The starting design is a nanobody of 123 residues, modelled against subunit F of a V-type ATP synthase from Bacillota.

Target sequence: MKFFVLSDKPDVYLGMRLAGMDGAVVENRTEALDKIREIVAAKEVGILLITGELMDQCEPELTAIRRDNRLPVMTRISDRSGESATKGLERYVHESLGINL

Starting nanobody: QVQLQESGGGLVQAGGSLRLSCAASGRTFSLKLMGWFRQAPGKEREFVTAISRIRGTTNYADSVKGRFTISRDNAKNTAYLQMNSLKPEDTAVYYCAGTASSPGSRYFQELYWGQGTQVTVSS

A model of the two together, with the target as the first chain:
Amino acid sequence: MKFFVLSDKPDVYLGMRLAGMDGAVVENRTEALDKIREIVAAKEVGILLITGELMDQCEPELTAIRRDNRLPVMTRISDRSGESATKGLERYVHESLGINL
Amino acid sequence: QVQLQESGGGLVQAGGSLRLSCAASGRTFSLKLMGWFRQAPGKEREFVTAISRIRGTTNYADSVKGRFTISRDNAKNTAYLQMNSLKPEDTAVYYCAGTASSPGSRYFQELYWGQGTQVTVSS
């Protein structure tokens, strides 16, 4: 199962990249939606992690995309920066999805 | 590909200032983030700061907020780190980092590293 992080927060993106997760940084809603559509079309990502503010900016289009596609599972993650973002992600994935990173 | 080269490191007394530069070359039009990480001896590489291309959105590690300022000149493909009120604990190798799309990866971005520049802050 492949994880992917999409964020407009540089420190969140960079922290997840250092933990070995593929991803992309985008700077606005248009870039985010374009990237999400590319990810969905590629059919290589199982879990797409999106920081909450960016995820909210992508509505209502994101809801339509999620309705039309079973994968990736799109999951909100914290916008908060720092070392705890990576550890919080590992804990969330383990506890909620039953997957060890 | 993108190549990153840091400069401006050196020895400075506590309370002093330094300005680091990171010059990018290659496929620089695809750079999104530029930033710095640092690594002290025996420690893991840690995030210092980054800046985005279009909005200029900045993030800072708590340990450097108010003392360090990142900026970038997109025309010169260069990022700058102004480091003020330097402390001995700021001593580290500072690595420039950048993110850019790779020709072989249609939807994800690659992380590129410079070779590092030494910053030493004496008490």
């Amino acid at each position: 199962m492949k994880f992917f992080v999409l964020s407009d927060k540089p420190d969140v993106y960079l922290g997840m990249r250092l933990a070995g997760m593929d991803g992309a940084v985008v700077e606005n809603r248009t870039e985010a939606l374009d990237k999400i559509r590319e990810i969905v079309a590629a059919k290589e990502v199982g879990i797409l992690l999106i920081t909450g503010e960016l995820m909210d900016q992508c509505e209502p289009e994101l809801t339509a995309i999620r309705r039309d596609n079973r994968l990736p599972v799109m999951t909100r993650i914290s916008d908060r920066s720092g070392e705890s973002a990576t550890k919080g992600l590992e804990r969330y994935v383990h506890e909620s999805l039953g997957i060890n990173l | 590909q993108v190549q990153l080269q840091e400069s401006g490191g050196g020895l400075v007394q506590a309370g002093g200032s330094l300005r680091l530069s990171c010059a990018a070359s290659g496929r620089t039009f695809s750079l999104k983030l530029m930033g710095w990480f640092r690594q002290a001896p025996g420690k893991e590489r840690e995030f210092v700061t980054a800046i985005s291309r279009i909005r200029g959105t900045t993030n800072y590690a708590d340990s450097v907020k108010g003392r360090f300022t990142i900026s970038r000149d997109n025309a010169k493909n260069t990022a700058y780190l102004q480091m003020n009120s330097l402390k001995p604990e700021d001593t580290a190798v500072y690595y420039c980092a950048g993110t850019a799309s790779s020709p072989g990866s249609r939807y994800f971005q690659e992380l590129y590293w410079g070779q590092g520049t030494q910053v030493t802050v004496s008490s």

Every structure and outcome here is computed, and none is measured. Residues are numbered sequentially along each chain, not by an antibody scheme.

The nanobody's CDR3 runs along the target strand at G23 to V25 and reaches a patch formed by F4, I39 and A42. CDR2 gathers around target E27, while CDR1 and the framework cover the target helix bearing P10, Y13, L14 and L18. All swaps are in the binder.

## Round 1: L33I, N59I and Y107P

Binder L33 rests on target P10, Y13, L14 and V25, and N59 touches P10 and hydrogen-bonds to D11. Y107 covers the target's F4 patch and hydrogen-bonds to K2 and E44. Computationally, the variant binds far less favorably than the starting design.

No reliable pose emerges. Proline may distort CDR3, but three contact sites change at once, so the cause is unresolved.

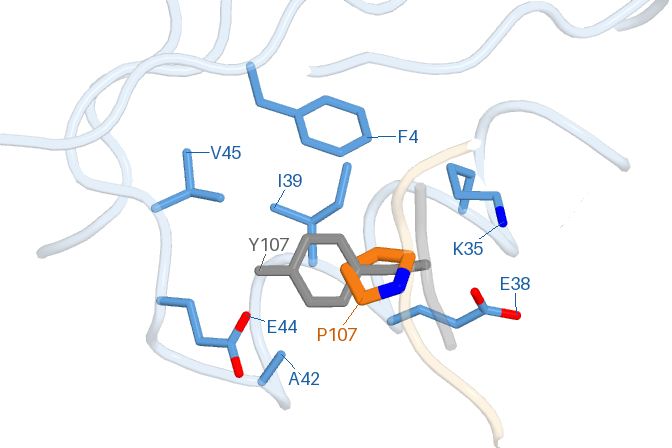
Y107P near target F4, I39, A42 and E44, with the old side chain gray, the new one orange and target residues blue. These views use one predicted model apiece and draw its polar contacts as dashes; a bond that most other predictions lack is treated as absent in the text.

## Round 2: Y107F and E110F

These swaps remove the Y107 hydroxyl, which can bond to target K2 and E44, and the E110 charge, which pairs with target R17. Predicted binding worsens sharply, and the starting design stays.

Again the complex cannot be placed with confidence. Trading a salt bridge for a bulky nonpolar ring is a plausible cost, though neither swap is isolated.

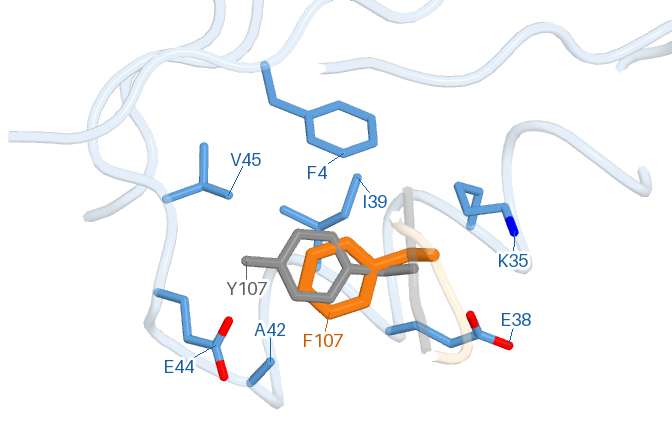
Y107F near target F4, I39, A42 and E44.

## Round 3: S52F, F108G and Q109D

Binder S52 hydrogen-bonds to target E27, F108 leans on F4, and Q109 follows the strand from G23 to V25. The predicted effect of the swaps is stronger binding, and all three are carried forward.

F52 spreads over target P10, V25 and E27, while G108 only grazes the surface. D109 keeps the strand bonds and adds a backbone hydrogen bond with target R17. Binder K32 trades its salt bridges for a bond to the target V25 backbone. Added nonpolar burial and a more flexible loop may both help, but the credit is shared.

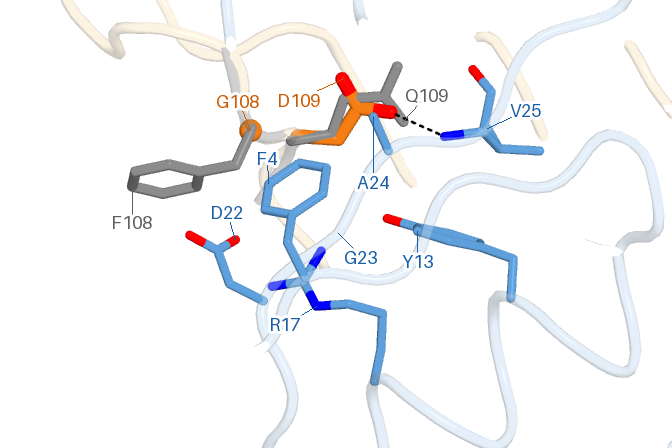
Q109D and F108G beside target F4, R17 and G23 to V25.

## Round 4: A50F and L111W

Binder A50 now touches target P10, and L111 lies against R17. Predicted affinity after the swaps stands far below that of the best design so far.

F50 still meets P10, and W111 contacts target Y13 and L14. However, binder L33 and F47 lose target L14, and R45 loses L18. The larger rings probably push the binder away from the helix.

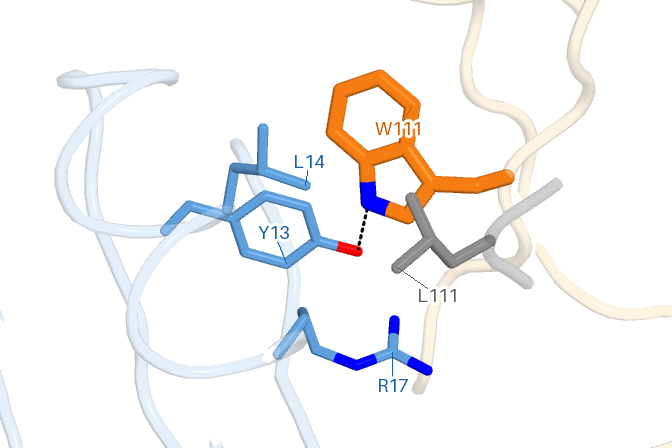
L111W beside target Y13, L14 and R17.

## Round 5: R55K and L111W

Binder R55 only brushes target E27, and L111 rests on R17. The modelled interaction suffers, so neither swap is kept.

K55 remains peripheral. W111 touches target L14 and R17, but binder F37 loses L18 and T99 loses a hydrogen bond to Y13. Helix contacts have now weakened in both tryptophan variants, suggesting limited room at 111.

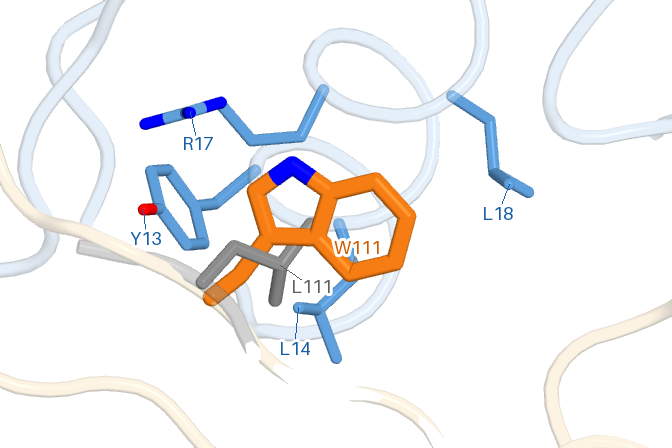
L111W beside target Y13, L14, R17 and L18.

## Round 6: L33F and R106H

Binder L33 touches target P10, L14 and V25, while R106 sits near the like-charged K2. Computationally, the variant binds comparably to the best design so far, which is retained.

F33 adds target Y13 to its contacts, and H106 has no lasting partner. Extra packing and removal of a possible repulsion bring no evident net gain.

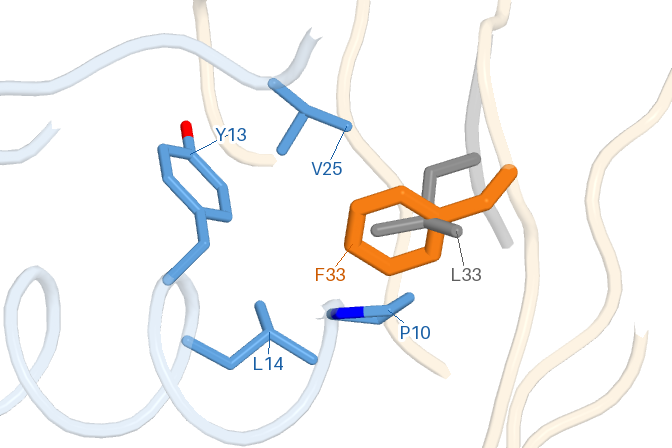
L33F among target P10, Y13, L14 and V25.

## Round 7: L33Y, T99I and Y107W

Binder L33 lies on target P10, L14 and V25, T99 hydrogen-bonds to Y13, and Y107 occupies the F4 patch. Predicted binding worsens greatly.

Y33 misses target L14, I99 touches Y13 without the hydrogen bond, and W107 loses I39 and the bonds to K2 and E44. The framework also loses contacts with target L14 and L18, so the combined bulk may unseat the binder.

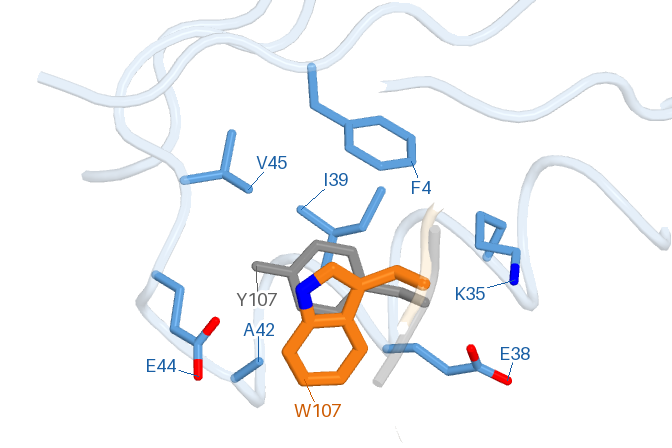
Y107W near target F4, K35, I39, A42 and E44.

## Round 8: Y107W and D109W

Binder Y107 covers the F4 patch, and D109 bonds to target R17, G23 and V25. The computed effect is weaker binding.

W107 keeps most of the packing but none of the hydrogen bonds. W109 preserves the strand bonds and reaches target Y13, while binder K32 leaves the V25 backbone for its earlier salt bridges. Two large rings may strain the loop, though the contacts give no clear explanation.

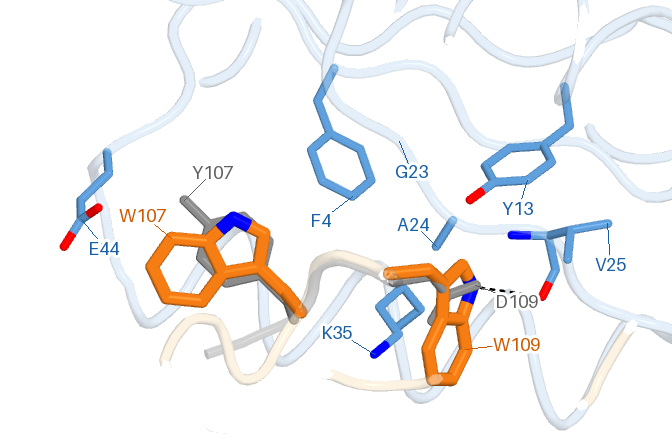
Y107W and D109W near target F4, Y13, G23 to V25 and E44.

## Round 9: F52M and D109F

Binder F52 spans target P10, V25 and E27, and D109 lies along the strand. Predicted affinity falls far below that of the best design so far.

The model finds no dependable pose. Losing the flat ring at 52 or placing a nonpolar one at 109 could each be responsible.

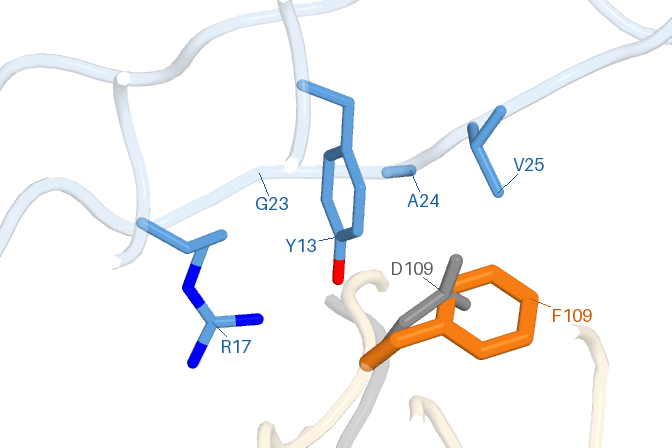
D109F near target Y13, R17 and G23 to V25.

## Round 10: L31I

Binder L31, in CDR1, has no persistent contact with the target. The modelled interaction benefits, and L31I joins the best design so far.

I31 makes no steady contact either. Elsewhere, binder R55 settles on target E27 and R106 gains a backbone hydrogen bond with K35. These shifts do not clearly explain the gain, which may come indirectly from the branched side chain shaping CDR1.

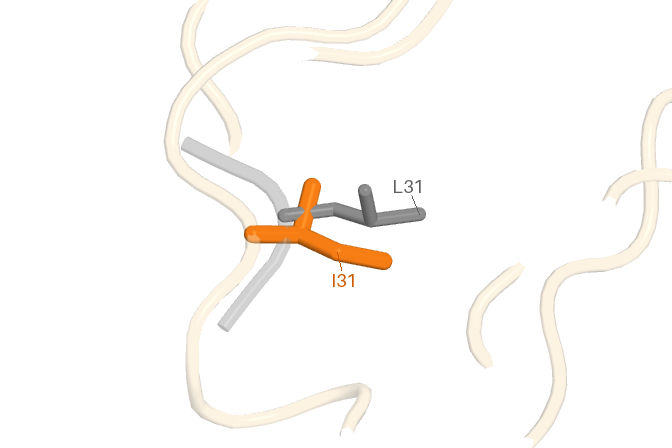
L31I, with no target residue close enough to be drawn.

## Round 11: L33W and D109Y

Binder L33 contacts target P10, L14 and V25, while D109 bonds to R17 and the strand. Computationally, the variant binds much less favorably than the best design so far.

No trustworthy pose is obtained. Both positions lie near target V25, where two enlarged side chains may not fit.

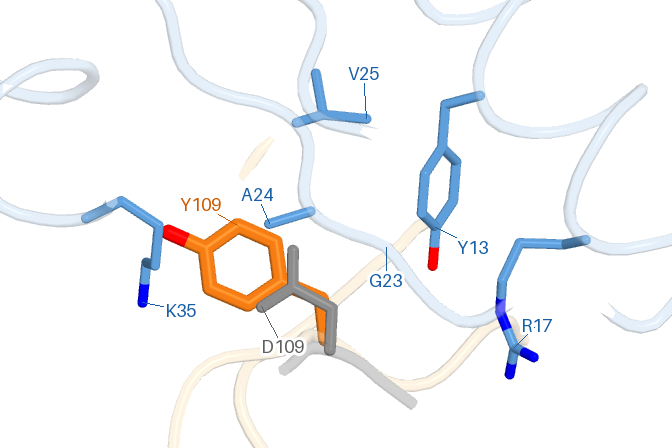
D109Y near target Y13, R17 and G23 to V25.

## Round 12: A50F and F52N

Binder A50 and F52 both touch target P10, and F52 extends to V25 and E27. Predicted binding worsens severely.

The pose is too uncertain to interpret. Phenylalanine may crowd position 50, while asparagine would offer less nonpolar cover at 52.

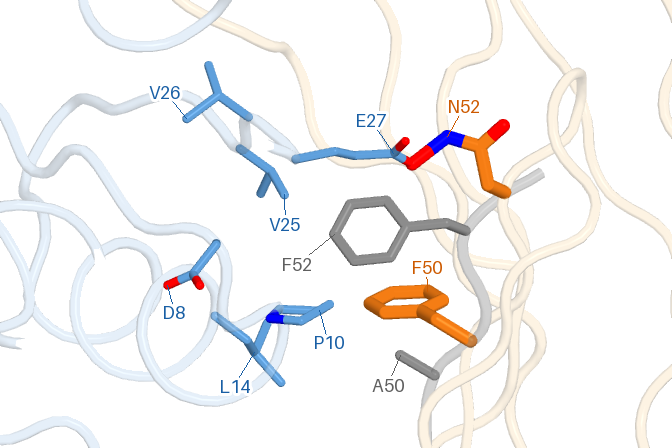
F52N and A50F near target P10, L14, V25 and E27.

## Round 13: Y107M

Binder Y107 packs against target F4, I39, A42 and E44, and bonds to K2, E44 and K35. The swap is expected to leave binding neither stronger nor weaker, and tyrosine stays.

M107 retains the packing and the backbone bond with target K35, and adds E38. The ring and its hydroxyl therefore seem dispensable if another hydrophobic side chain covers the patch.

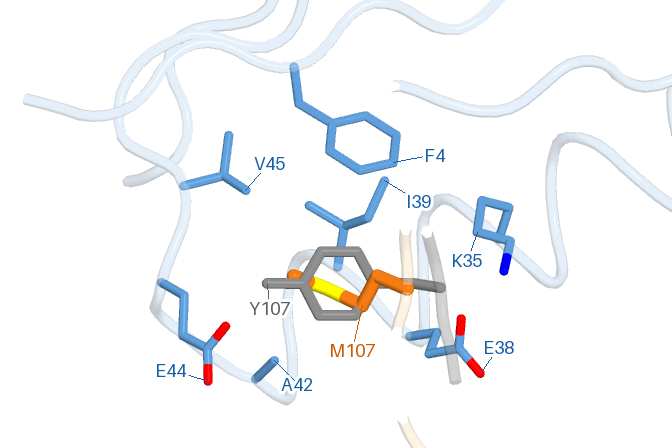
Y107M among target F4, K35, E38, I39, A42 and E44.

## Round 14: D109I and L111F

Binder D109 follows the target strand and bonds to R17, on which L111 also rests. Predicted affinity stands far below that of the best design so far.

No convincing pose results. As in earlier variants, a larger hydrophobic residue at 109 or a ring at 111 may disturb this stretch of CDR3.

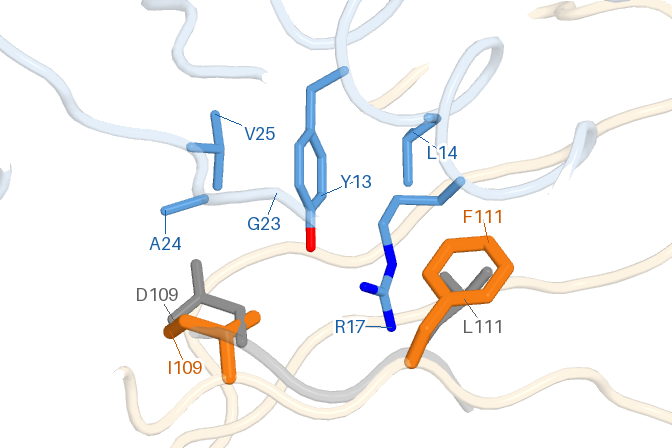
D109I and L111F near target Y13, L14, R17 and G23 to V25.

## Round 15: T99S and Y107F

Binder T99 touches target Y13, and Y107 sits on the F4 patch with its bonds to K2 and E44. The modelled interaction is essentially unaffected, and the swaps are not kept.

S99 hydrogen-bonds to Y13, F107 still covers the patch, and binder R106 pairs with target E44. Since Y107F is tolerated here, E110F becomes the likelier cause of the loss in round 2, although the backgrounds differ.

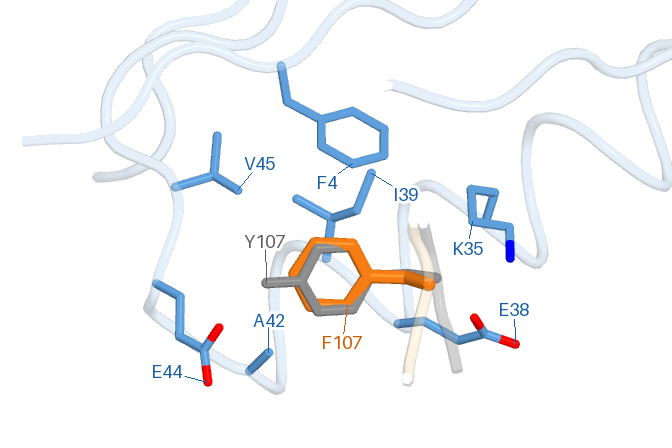
Y107F among target F4, K35, I39, A42 and V45.

## Round 16: T99V

Binder T99 lies against target Y13. Computationally, the valine variant binds about as well as the best design so far, which remains unchanged.

V99 keeps that contact, and binder L111 takes over from L33 on target L14. Valine matches threonine in shape, so the hydroxyl appears to matter little.

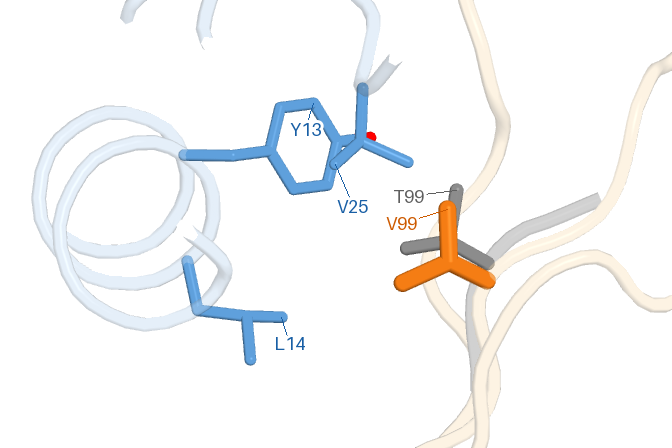
T99V near target Y13, L14 and V25.

## Round 17: T99V and Y107L

Binder T99 contacts target Y13, while Y107 covers the F4 patch and bonds to K2, E44 and K35. Predicted binding improves, and both swaps are kept.

V99 stays on Y13. L107 packs against target F4, E38, I39, A42 and E44 and keeps the backbone bond with K35, while binder R106 forms a salt bridge with target D22. Because T99V alone was neutral, the gain probably comes from leucine's compact fit, on its own or together with valine.

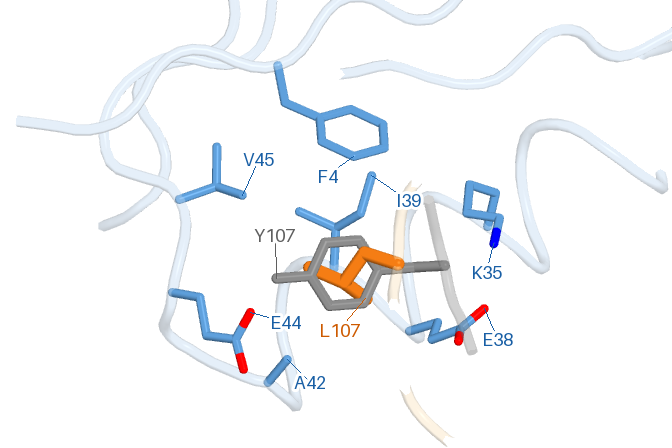
Y107L among target F4, K35, E38, I39, A42 and E44.

## The final design

The best design overall carries L31I, S52F, T99V, Y107L, F108G and Q109D. It is predicted to bind far better than the starting design, with a confidently modelled interface.

Final nanobody: QVQLQESGGGLVQAGGSLRLSCAASGRTFSIKLMGWFRQAPGKEREFVTAIFRIRGTTNYADSVKGRFTISRDNAKNTAYLQMNSLKPEDTAVYYCAGVASSPGSRLGDELYWGQGTQVTVSS

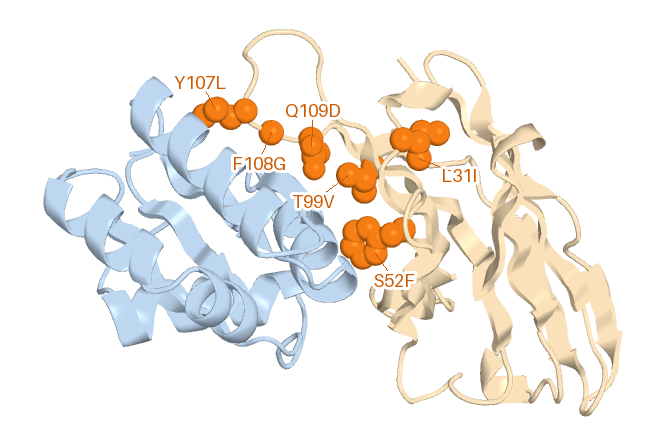
The final complex, with the target pale blue, the binder pale orange and side chains that differ from the start as orange spheres.

The predictions favor a binder that covers the target's nonpolar surfaces without crowding them. The patch at target F4, I39 and A42 suits a hydrophobic residue at binder 107, with leucine in the best design and methionine or phenylalanine tolerated. Target P10 and V25 suit phenylalanine at 52 beside a small residue at 50. The strand from target G23 to V25 takes hydrogen bonds from binder 109, where aspartate following glycine is favored. Target Y13 needs only a small partner at 99, while L14 and L18 are covered by binder F37, F47, L111 and W113. Away from the contacts, isoleucine is preferred to leucine at 31.

The predictions disfavor variants with large hydrophobic residues at 109, aromatic rings at 50, 110 or 111, tyrosine or tryptophan at 33, and proline or tryptophan at 107. Each of these appears only alongside other swaps, so they are cautions and not isolated effects.